Mutating a nanobody against an EthD domain protein

The target was an EthD domain-containing protein from Pseudomonadota, possibly just one domain of it: MFKMIGLLKRKPGLTHQEFKQYYESHHRVIGEKYLTGRAVKYVRRYLTGFPDIITGKTPEQPYDVVLEIWYPDKATFEKTSVELAAPEVAAEIAADEDKLFDRDKNAFFYLDEHESELTR

The starting nanobody, numbered sequentially and not by an antibody scheme, was: EVQLVESGGGLVQPGGSLRLSCAASGRLFSNGVLGWYRQAPGKGRELVAGIYLGGGYTGYADSVKGRFTISRDNAKNTLYLQMNSLRPEDTAVYYCAFVLNLLSLSEDEPLFYWGQGTLVTVSS

Computed backbone of the complex, before any changes:
């Protein structure tokens, strides 16, 4: 399993609700179009910050969603990356990202995952 | 800043061969794709062949599979396209381009860094 995560920030001027609504109704559909048959997981995890105990306000957080995309292997991820570099495909995705994200604040990683056994 | 310079285009007969070169300079991230694209008159640019920098995966458009080979000389930071069994429909301006993984784009960077292009004409 080859696991990618994105730490993603909403475009300035969007509320959290507007961001989630657009992502789930429009950008998700584009993501599904290009990840179906390639990725085995495509998950958006919307984040809720904790209120500041003194002010009662939730500070603006550095990210609004954790994106997870899992591929069967690294080869499938690499193949997908090359195929999505087709100009019309790349332009469609980038144009929709311009409506949704503050791309300068987005960060993407692949994972080295270590899991503890807690059932014993 | 990425800069790309193509060379090797020219006039060739059907069935002939040609090798394109692309000298790349600047900061090339391993999560990016270097590729050859082509634009025939009156058409948009299409991906011909690409290589994923971080792992070396190579992929081809169906129209060129078995005839074209993409390769990279890591020591010279140069991308090649070997084109064999050329056909008249391969006539186009060929571009070398670098594109980051779409999930990594920054506001200040273009989607594609393009070279200036090199003309390939396949004609009897």

Nothing was measured in a lab, so every structure and effect described here is a computed prediction.

The first mutant was Asn101Leu + Leu103Gly, in the nanobody's CDR3 loop. Asn101 had only grazed target Phe77 and Ser81, while Leu103 had rested against target Phe108. The pair was predicted to boost binding and became the running best. Leu101 settled against target Leu84 and Ala90, and nanobody Leu102 shifted from target Ala90 and Ile93 to Phe77 and Phe108. Leucine probably suited this nonpolar helical patch better than an amide did, and glycine may have made room for its neighbour to move.

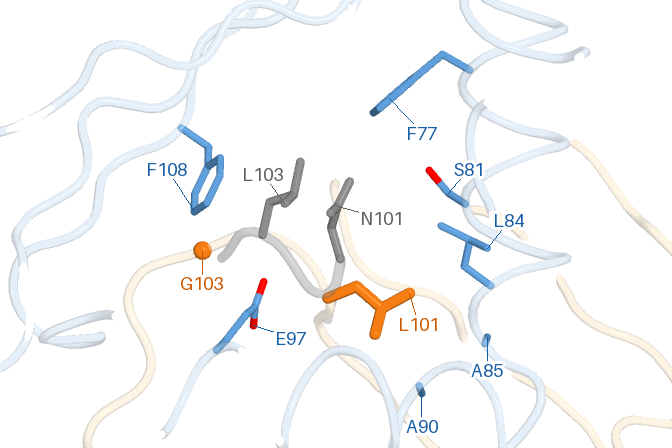
Asn101Leu + Leu103Gly, with old side chains in gray, new ones in orange, and target residues including Phe77, Leu84, Ala90 and Phe108 in blue. In every panel, a dashed line is a polar contact in that particular model; only those that persist from model to model count as bonds in the text.

Leu101Ile + Gly103Asn revisited those positions, where the leucine lay on target Leu84 and Ala90 and the glycine brushed target Arg103, Asn106 and Phe108. This was predicted to be tolerated, with no real change, so the running best stayed. Ile101 touched target Leu84 and Ala85, and Asn103 leaned on target Arg103. Either branched aliphatic side chain seemed able to serve at 101.

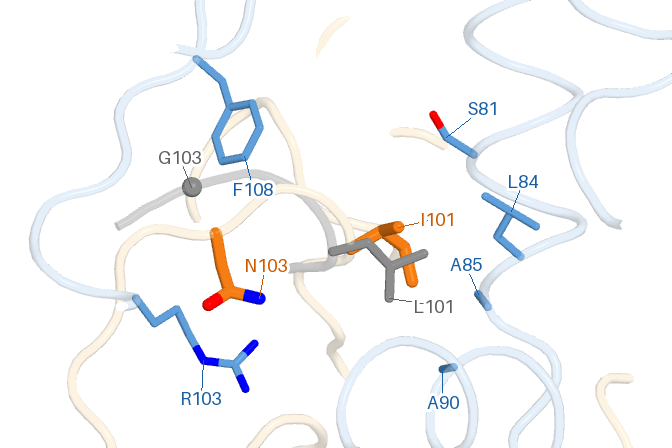
Leu101Ile + Gly103Asn near target Leu84, Ala85, Ala90 and Arg103.

In CDR2, Tyr52Leu + Gly54Ile replaced a ring lying across target Phe77, Glu78 and Ser81, and a glycine in faint contact with target Lys74 and Glu78. The mutant was predicted to diminish binding and was dropped. Leu52 held on to Glu78 and Ser81 but lost Phe77, as did nanobody Leu102, and Ile54 hardly engaged the target. Losing the contact between aromatic rings was a plausible cause.

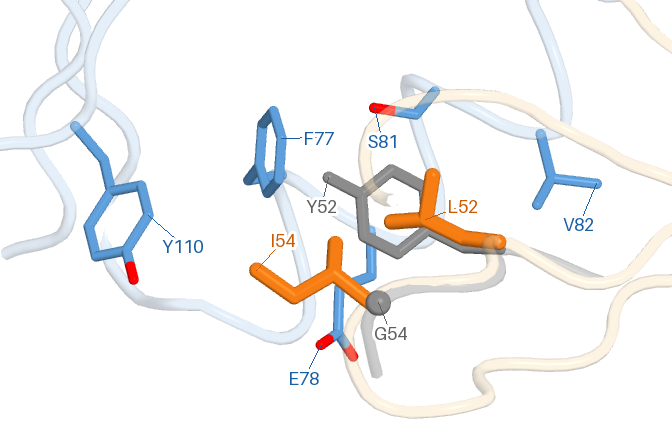
Tyr52Leu + Gly54Ile beside target Phe77, Glu78, Ser81 and Tyr110.

Next came Gly50Met + Tyr52Asn + Val99Phe. Gly50 in CDR2 had just reached target Val82, Tyr52 had covered target Phe77, Glu78 and Ser81, and Val99 in CDR3 had sat on target Ala85. Predicted to be severely damaging, the set was discarded. The nanobody could not be placed on the target with confidence, so there were no new contacts to interpret. Crowding at 50 and 99, or removal of the ring at 52, may have been responsible.

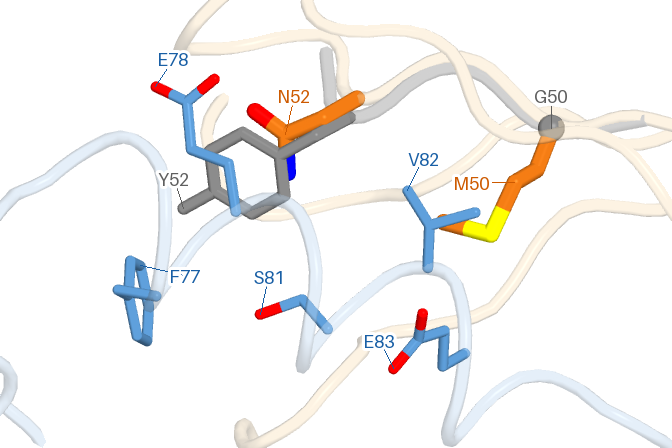
Tyr52Asn + Gly50Met, with the mutant laid onto the earlier design's pose, near target Phe77, Glu78, Ser81 and Val82.

Tyr57Trp + Gly103Ile + Leu111Met spanned CDR2 and CDR3. Tyr57 had lain along target Glu78, Lys79 and Val82, with its backbone hydrogen-bonded to Glu78. Gly103 had skimmed target Arg103, Asn106 and Phe108, and Leu111 had covered target Ala90 and Ala94. The combination was predicted to diminish binding sharply and was not kept. Trp57 and Met111 retained the old contacts, while Ile103 only grazed Phe108 and nearby hydrogen bonds to target Asp104 rearranged. The contacts did not explain so large a drop, though isoleucine may have restricted a loop shape that glycine allowed.

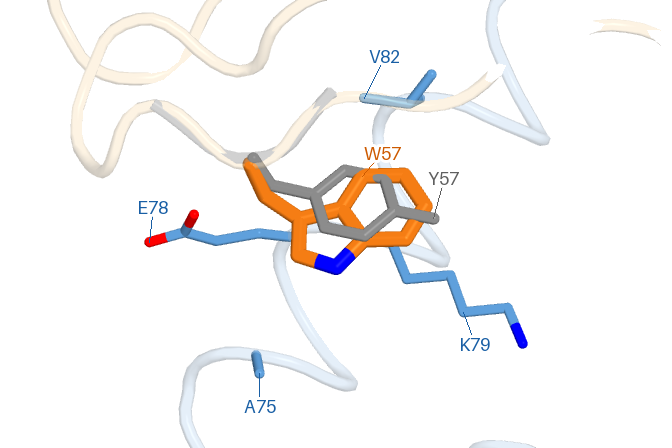
Tyr57Trp against target Ala75, Glu78, Lys79 and Val82.

Within CDR3, the next mutant was Leu100Ile + Leu102Tyr + Ser104Pro. Leu100 had no lasting target contact, Leu102 sat among target Met4, Phe77 and Phe108, and Ser104 hydrogen-bonded to the backbone of target Asn106. These mutations were predicted to be advantageous, and all three entered the running best. Tyr102 kept the leucine's partners and added packing and a hydrogen bond with target Ser81. Pro104 rested on target Asp104, nanobody Leu105 gained a backbone hydrogen bond with target Arg103, and Ile100 still made no steady contact. Tyrosine seemed well matched to a hydrophobic patch with a polar edge, although proline may also have helped by stiffening the loop.

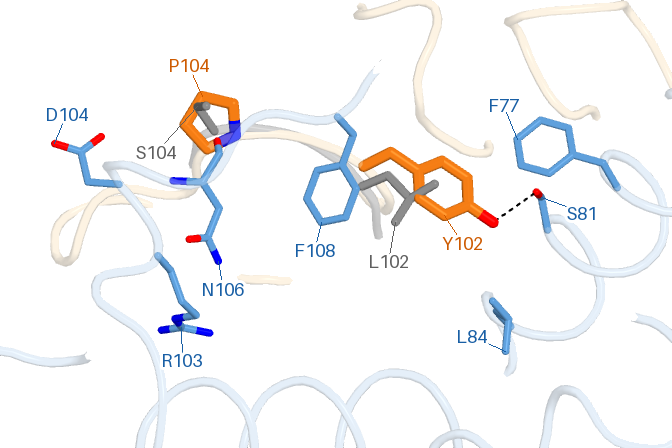
Leu102Tyr + Ser104Pro among target Phe77, Ser81, Asp104, Asn106 and Phe108.

Gly55Leu + Gly103Pro + Pro104Arg followed. Gly55 in CDR2 had lightly touched target Glu78, Gly103 had done the same with target Arg103, Asn106 and Phe108, and Pro104 had lain against target Asp104. This mutant was predicted to be highly damaging, leaving the running best unchanged. It did make new contacts: Leu55 with target Lys74 and Glu78, Pro103 with target Phe108, and a salt bridge from Arg104 to target Asp98. However, Arg104 also approached the positive charge of target Arg103, and nanobody Tyr102 lost target Phe77. Repulsion and a reshaped loop may have outweighed the gains.

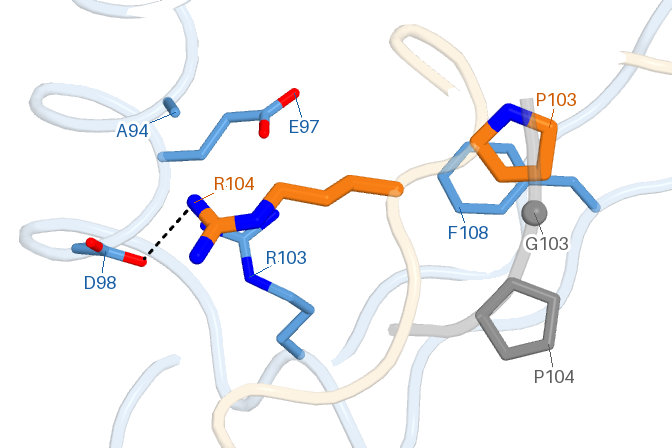
Pro104Arg + Gly103Pro, with the old binder laid onto the new pose, near target Glu97, Asp98, Arg103 and Phe108.

Gly55Lys + Tyr102Val changed the same glycine beside target Glu78, along with the tyrosine touching target Met4, Phe77, Ser81 and Phe108. It was predicted to diminish binding greatly and was set aside. Lys55 reached target Lys74 and Glu78, but Val102 kept only Phe108. Valine was probably too short to span the patch, and it had no hydroxyl to offer Ser81.

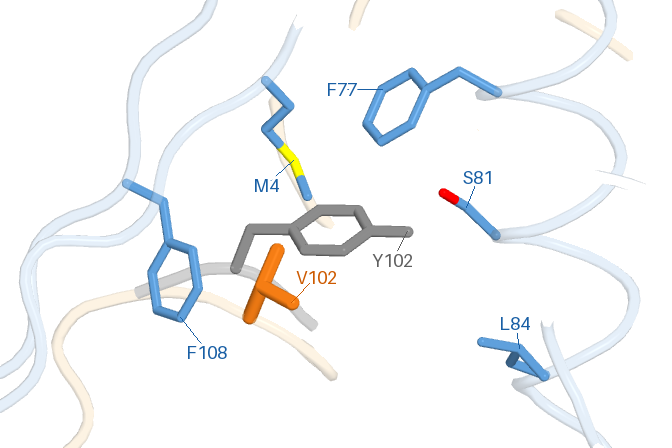
Tyr102Val among target Met4, Phe77, Ser81 and Phe108.

Tyr57His + Tyr102Thr replaced two tyrosines, the first lying along target Glu78, Lys79 and Val82 and the second on target Met4, Phe77, Ser81 and Phe108. The running best stood, as the pair was predicted to be damaging. His57 hydrogen-bonded to target Glu78 and touched target Ala75 but gave up Lys79 and Val82, while Thr102 reached only Phe108. Reduced packing at either site could have accounted for the result.

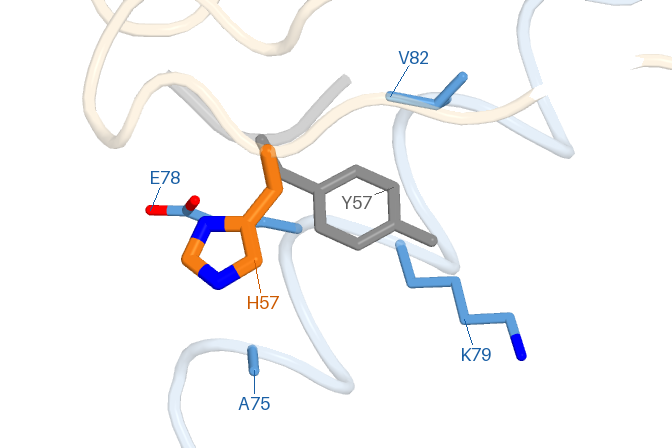
Tyr57His beside target Ala75, Glu78, Lys79 and Val82.

With Tyr52Phe + Leu105Arg, the outgoing tyrosine had contacted target Phe77, Glu78 and Ser81 and by this stage also hydrogen-bonded to target Tyr110. Leu105 in CDR3 had paired its backbone with that of target Arg103 and Asp104. The mutant was predicted to boost binding and took over as the running best. Phe52 preserved the ring's packing without the bond to Tyr110, suggesting that the hydroxyl was dispensable. Arg105 kept the backbone bond to target Arg103 and lay against that residue despite their like charges. Arginines can stack on one another, but the contacts gave no clear reason for the gain.

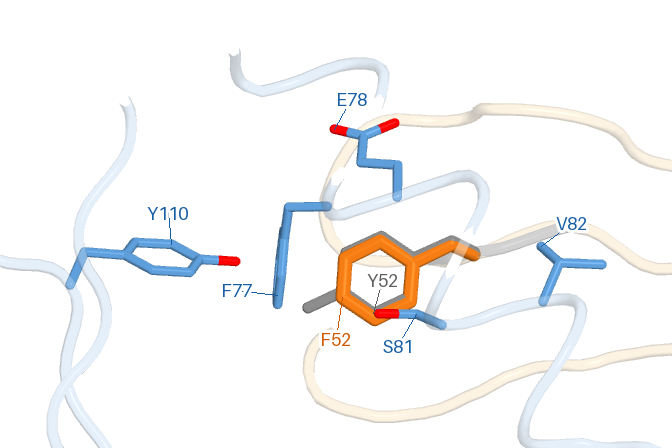
Tyr52Phe against target Phe77, Glu78, Ser81 and Tyr110.

Then came Phe52Arg + Gly59Ser + Tyr102Val. Phe52 had covered target Phe77, Glu78 and Ser81, Gly59 in CDR2 had brushed target Val82, and Tyr102 had bridged target Met4, Phe77, Ser81 and Phe108. Together the mutations were predicted to be very damaging, and none was retained. Arg52 formed a salt bridge with target Glu78 and a hydrogen bond to target Ser81, and Ser59 met Val82. Meanwhile Val102 again held only Phe108, and nanobody Tyr57 lost its bond to Glu78 and its packing with Val82. The new polar contacts apparently could not make up for the missing rings.

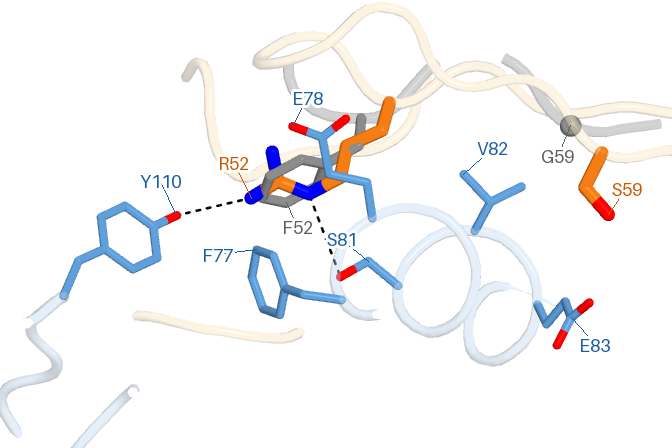
Phe52Arg + Gly59Ser near target Phe77, Glu78, Ser81 and Val82.

Tyr57Thr + Gly59Asn altered the tyrosine along target Glu78, Lys79 and Val82 and the glycine at the edge of Val82. It was predicted to be tolerated, leaving binding about level, and the running best was kept. Thr57 hydrogen-bonded to Glu78 through both backbone and side chain and still touched Lys79. Asn59 bonded to the backbone of target Lys79 and packed against it and Val82, perhaps making up for the lost ring.

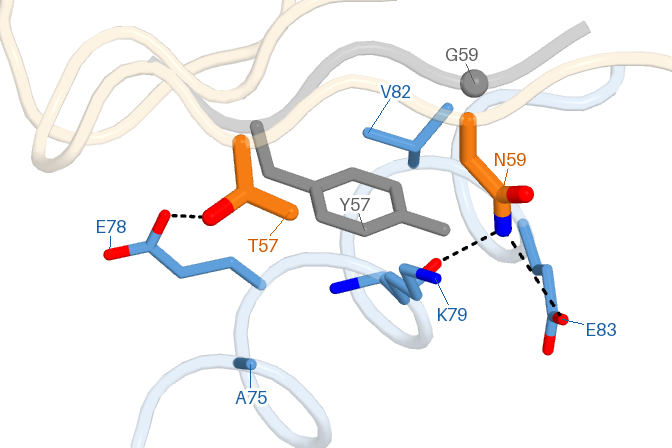
Tyr57Thr + Gly59Asn alongside target Glu78, Lys79 and Val82.

Tyr57Phe + Pro104Tyr + Glu107Gln changed that same tyrosine, the proline resting on target Asp104, and a CDR3 glutamate that scarcely reached target Arg103. This set was predicted to diminish binding and went no further. Phe57 reproduced the tyrosine's contacts and Gln107 engaged target Arg103 and Asp104. Tyr104, however, found no steady partner, and nanobody Arg105 lost its backbone bond to target Arg103. That made removal of the proline the likeliest cause.

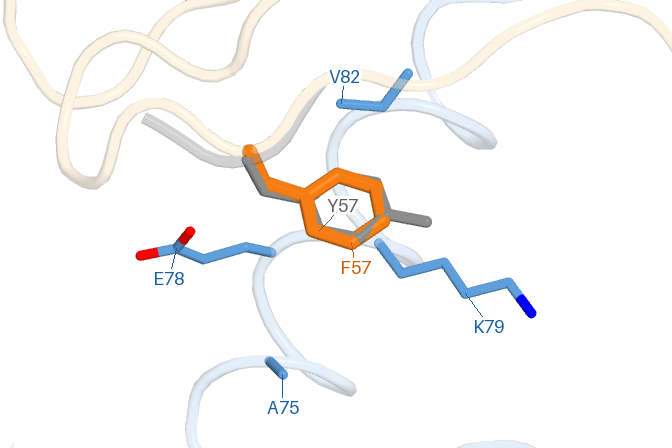
Tyr57Phe next to target Ala75, Glu78, Lys79 and Val82.

Tyr102Thr + Ser106Gly swapped out the tyrosine on target Met4, Phe77, Ser81 and Phe108, plus a CDR3 serine that grazed target Arg103 and Asp104. Predicted to be damaging, it was not carried forward. Thr102 touched Met4 and Phe108 but neither Phe77 nor Ser81, and Gly106 only skimmed Asp104. Once more, a short side chain at 102 seemed to leave the patch underfilled.

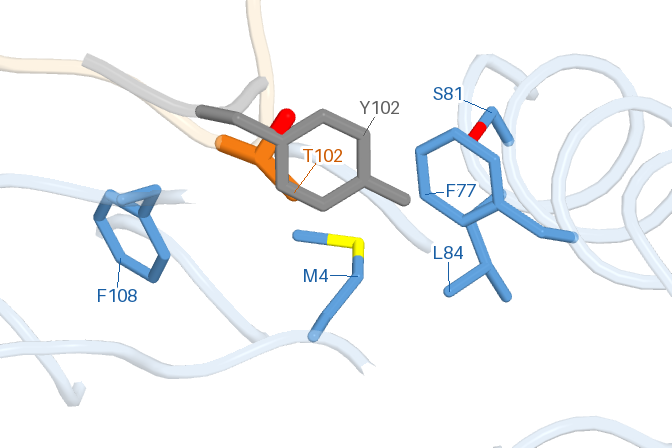
Tyr102Thr among target Met4, Phe77, Ser81 and Phe108.

Leu101Tyr + Ser106Gly combined the same serine mutation with a change to the leucine that now lay on target Ser81 and Leu84. It was predicted to diminish binding steeply and was rejected. Tyr101 reached target Leu84, Ala90 and Ile93, hydrogen-bonding to the backbones of the first two. But nanobody Tyr102 lost both its packing and its hydrogen bond with target Ser81, and framework Leu47 came off target Val82. The larger ring may have made its own contacts at the expense of others.

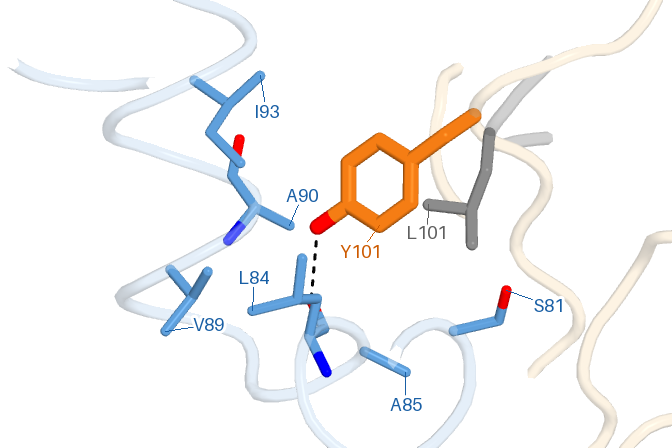
Leu101Tyr near target Ser81, Leu84, Ala90 and Ile93.

The best design overall carried Tyr52Phe + Leu100Ile + Asn101Leu + Leu102Tyr + Leu103Gly + Ser104Pro + Leu105Arg. Its interface was modelled with confidence, and it was predicted to bind far better than the starting nanobody. Its sequence was: EVQLVESGGGLVQPGGSLRLSCAASGRLFSNGVLGWYRQAPGKGRELVAGIFLGGGYTGYADSVKGRFTISRDNAKNTLYLQMNSLRPEDTAVYYCAFVILYGPRSEDEPLFYWGQGTLVTVSS

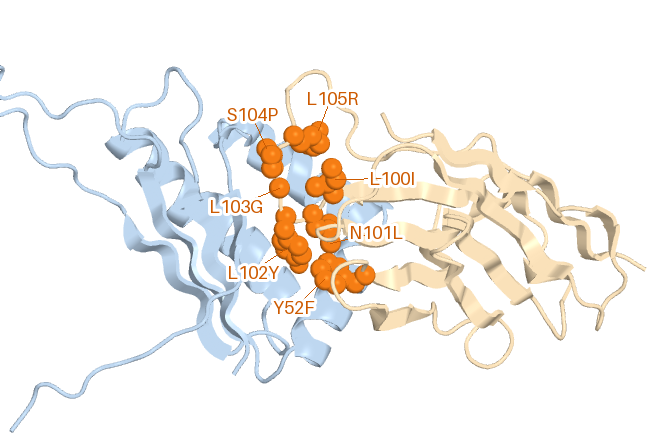
The whole final complex, with the target in pale blue, the nanobody in pale orange, and side chains that differ from the start as orange spheres.

Overall, the predictions favored a largely nonpolar cover over the target's helical surface from Phe77 to Ala94. Nanobody Val33, Tyr37, Leu47, Val99, Leu111 and Phe112 provided the base, on target Val82, Ala85, Ala86, Pro87, Ala90 and Ala94. Beyond that, they favored an aromatic ring at nanobody position 52 against target Phe77, leucine or isoleucine at 101 against target Leu84, and tyrosine at 102 to span target Met4, Phe77 and Phe108 while bonding to Ser81. In the adjoining loop, the preference was for glycine or asparagine at 103, proline at 104 and arginine at 105. Position 57, on target Glu78 and Lys79, took tyrosine, or threonine when paired with Asn59.

The predictions disfavored mutants with valine or threonine at nanobody position 102, a nonaromatic residue at 52, tyrosine at 101, isoleucine or proline at 103, or a large side chain at 55 or 104. Since mutations always came in groups, each of these preferences was an inference. The recurring lesson was to avoid trading established packing for an extra salt bridge or hydrogen bond, as several mutants that made that trade were predicted to bind much more weakly.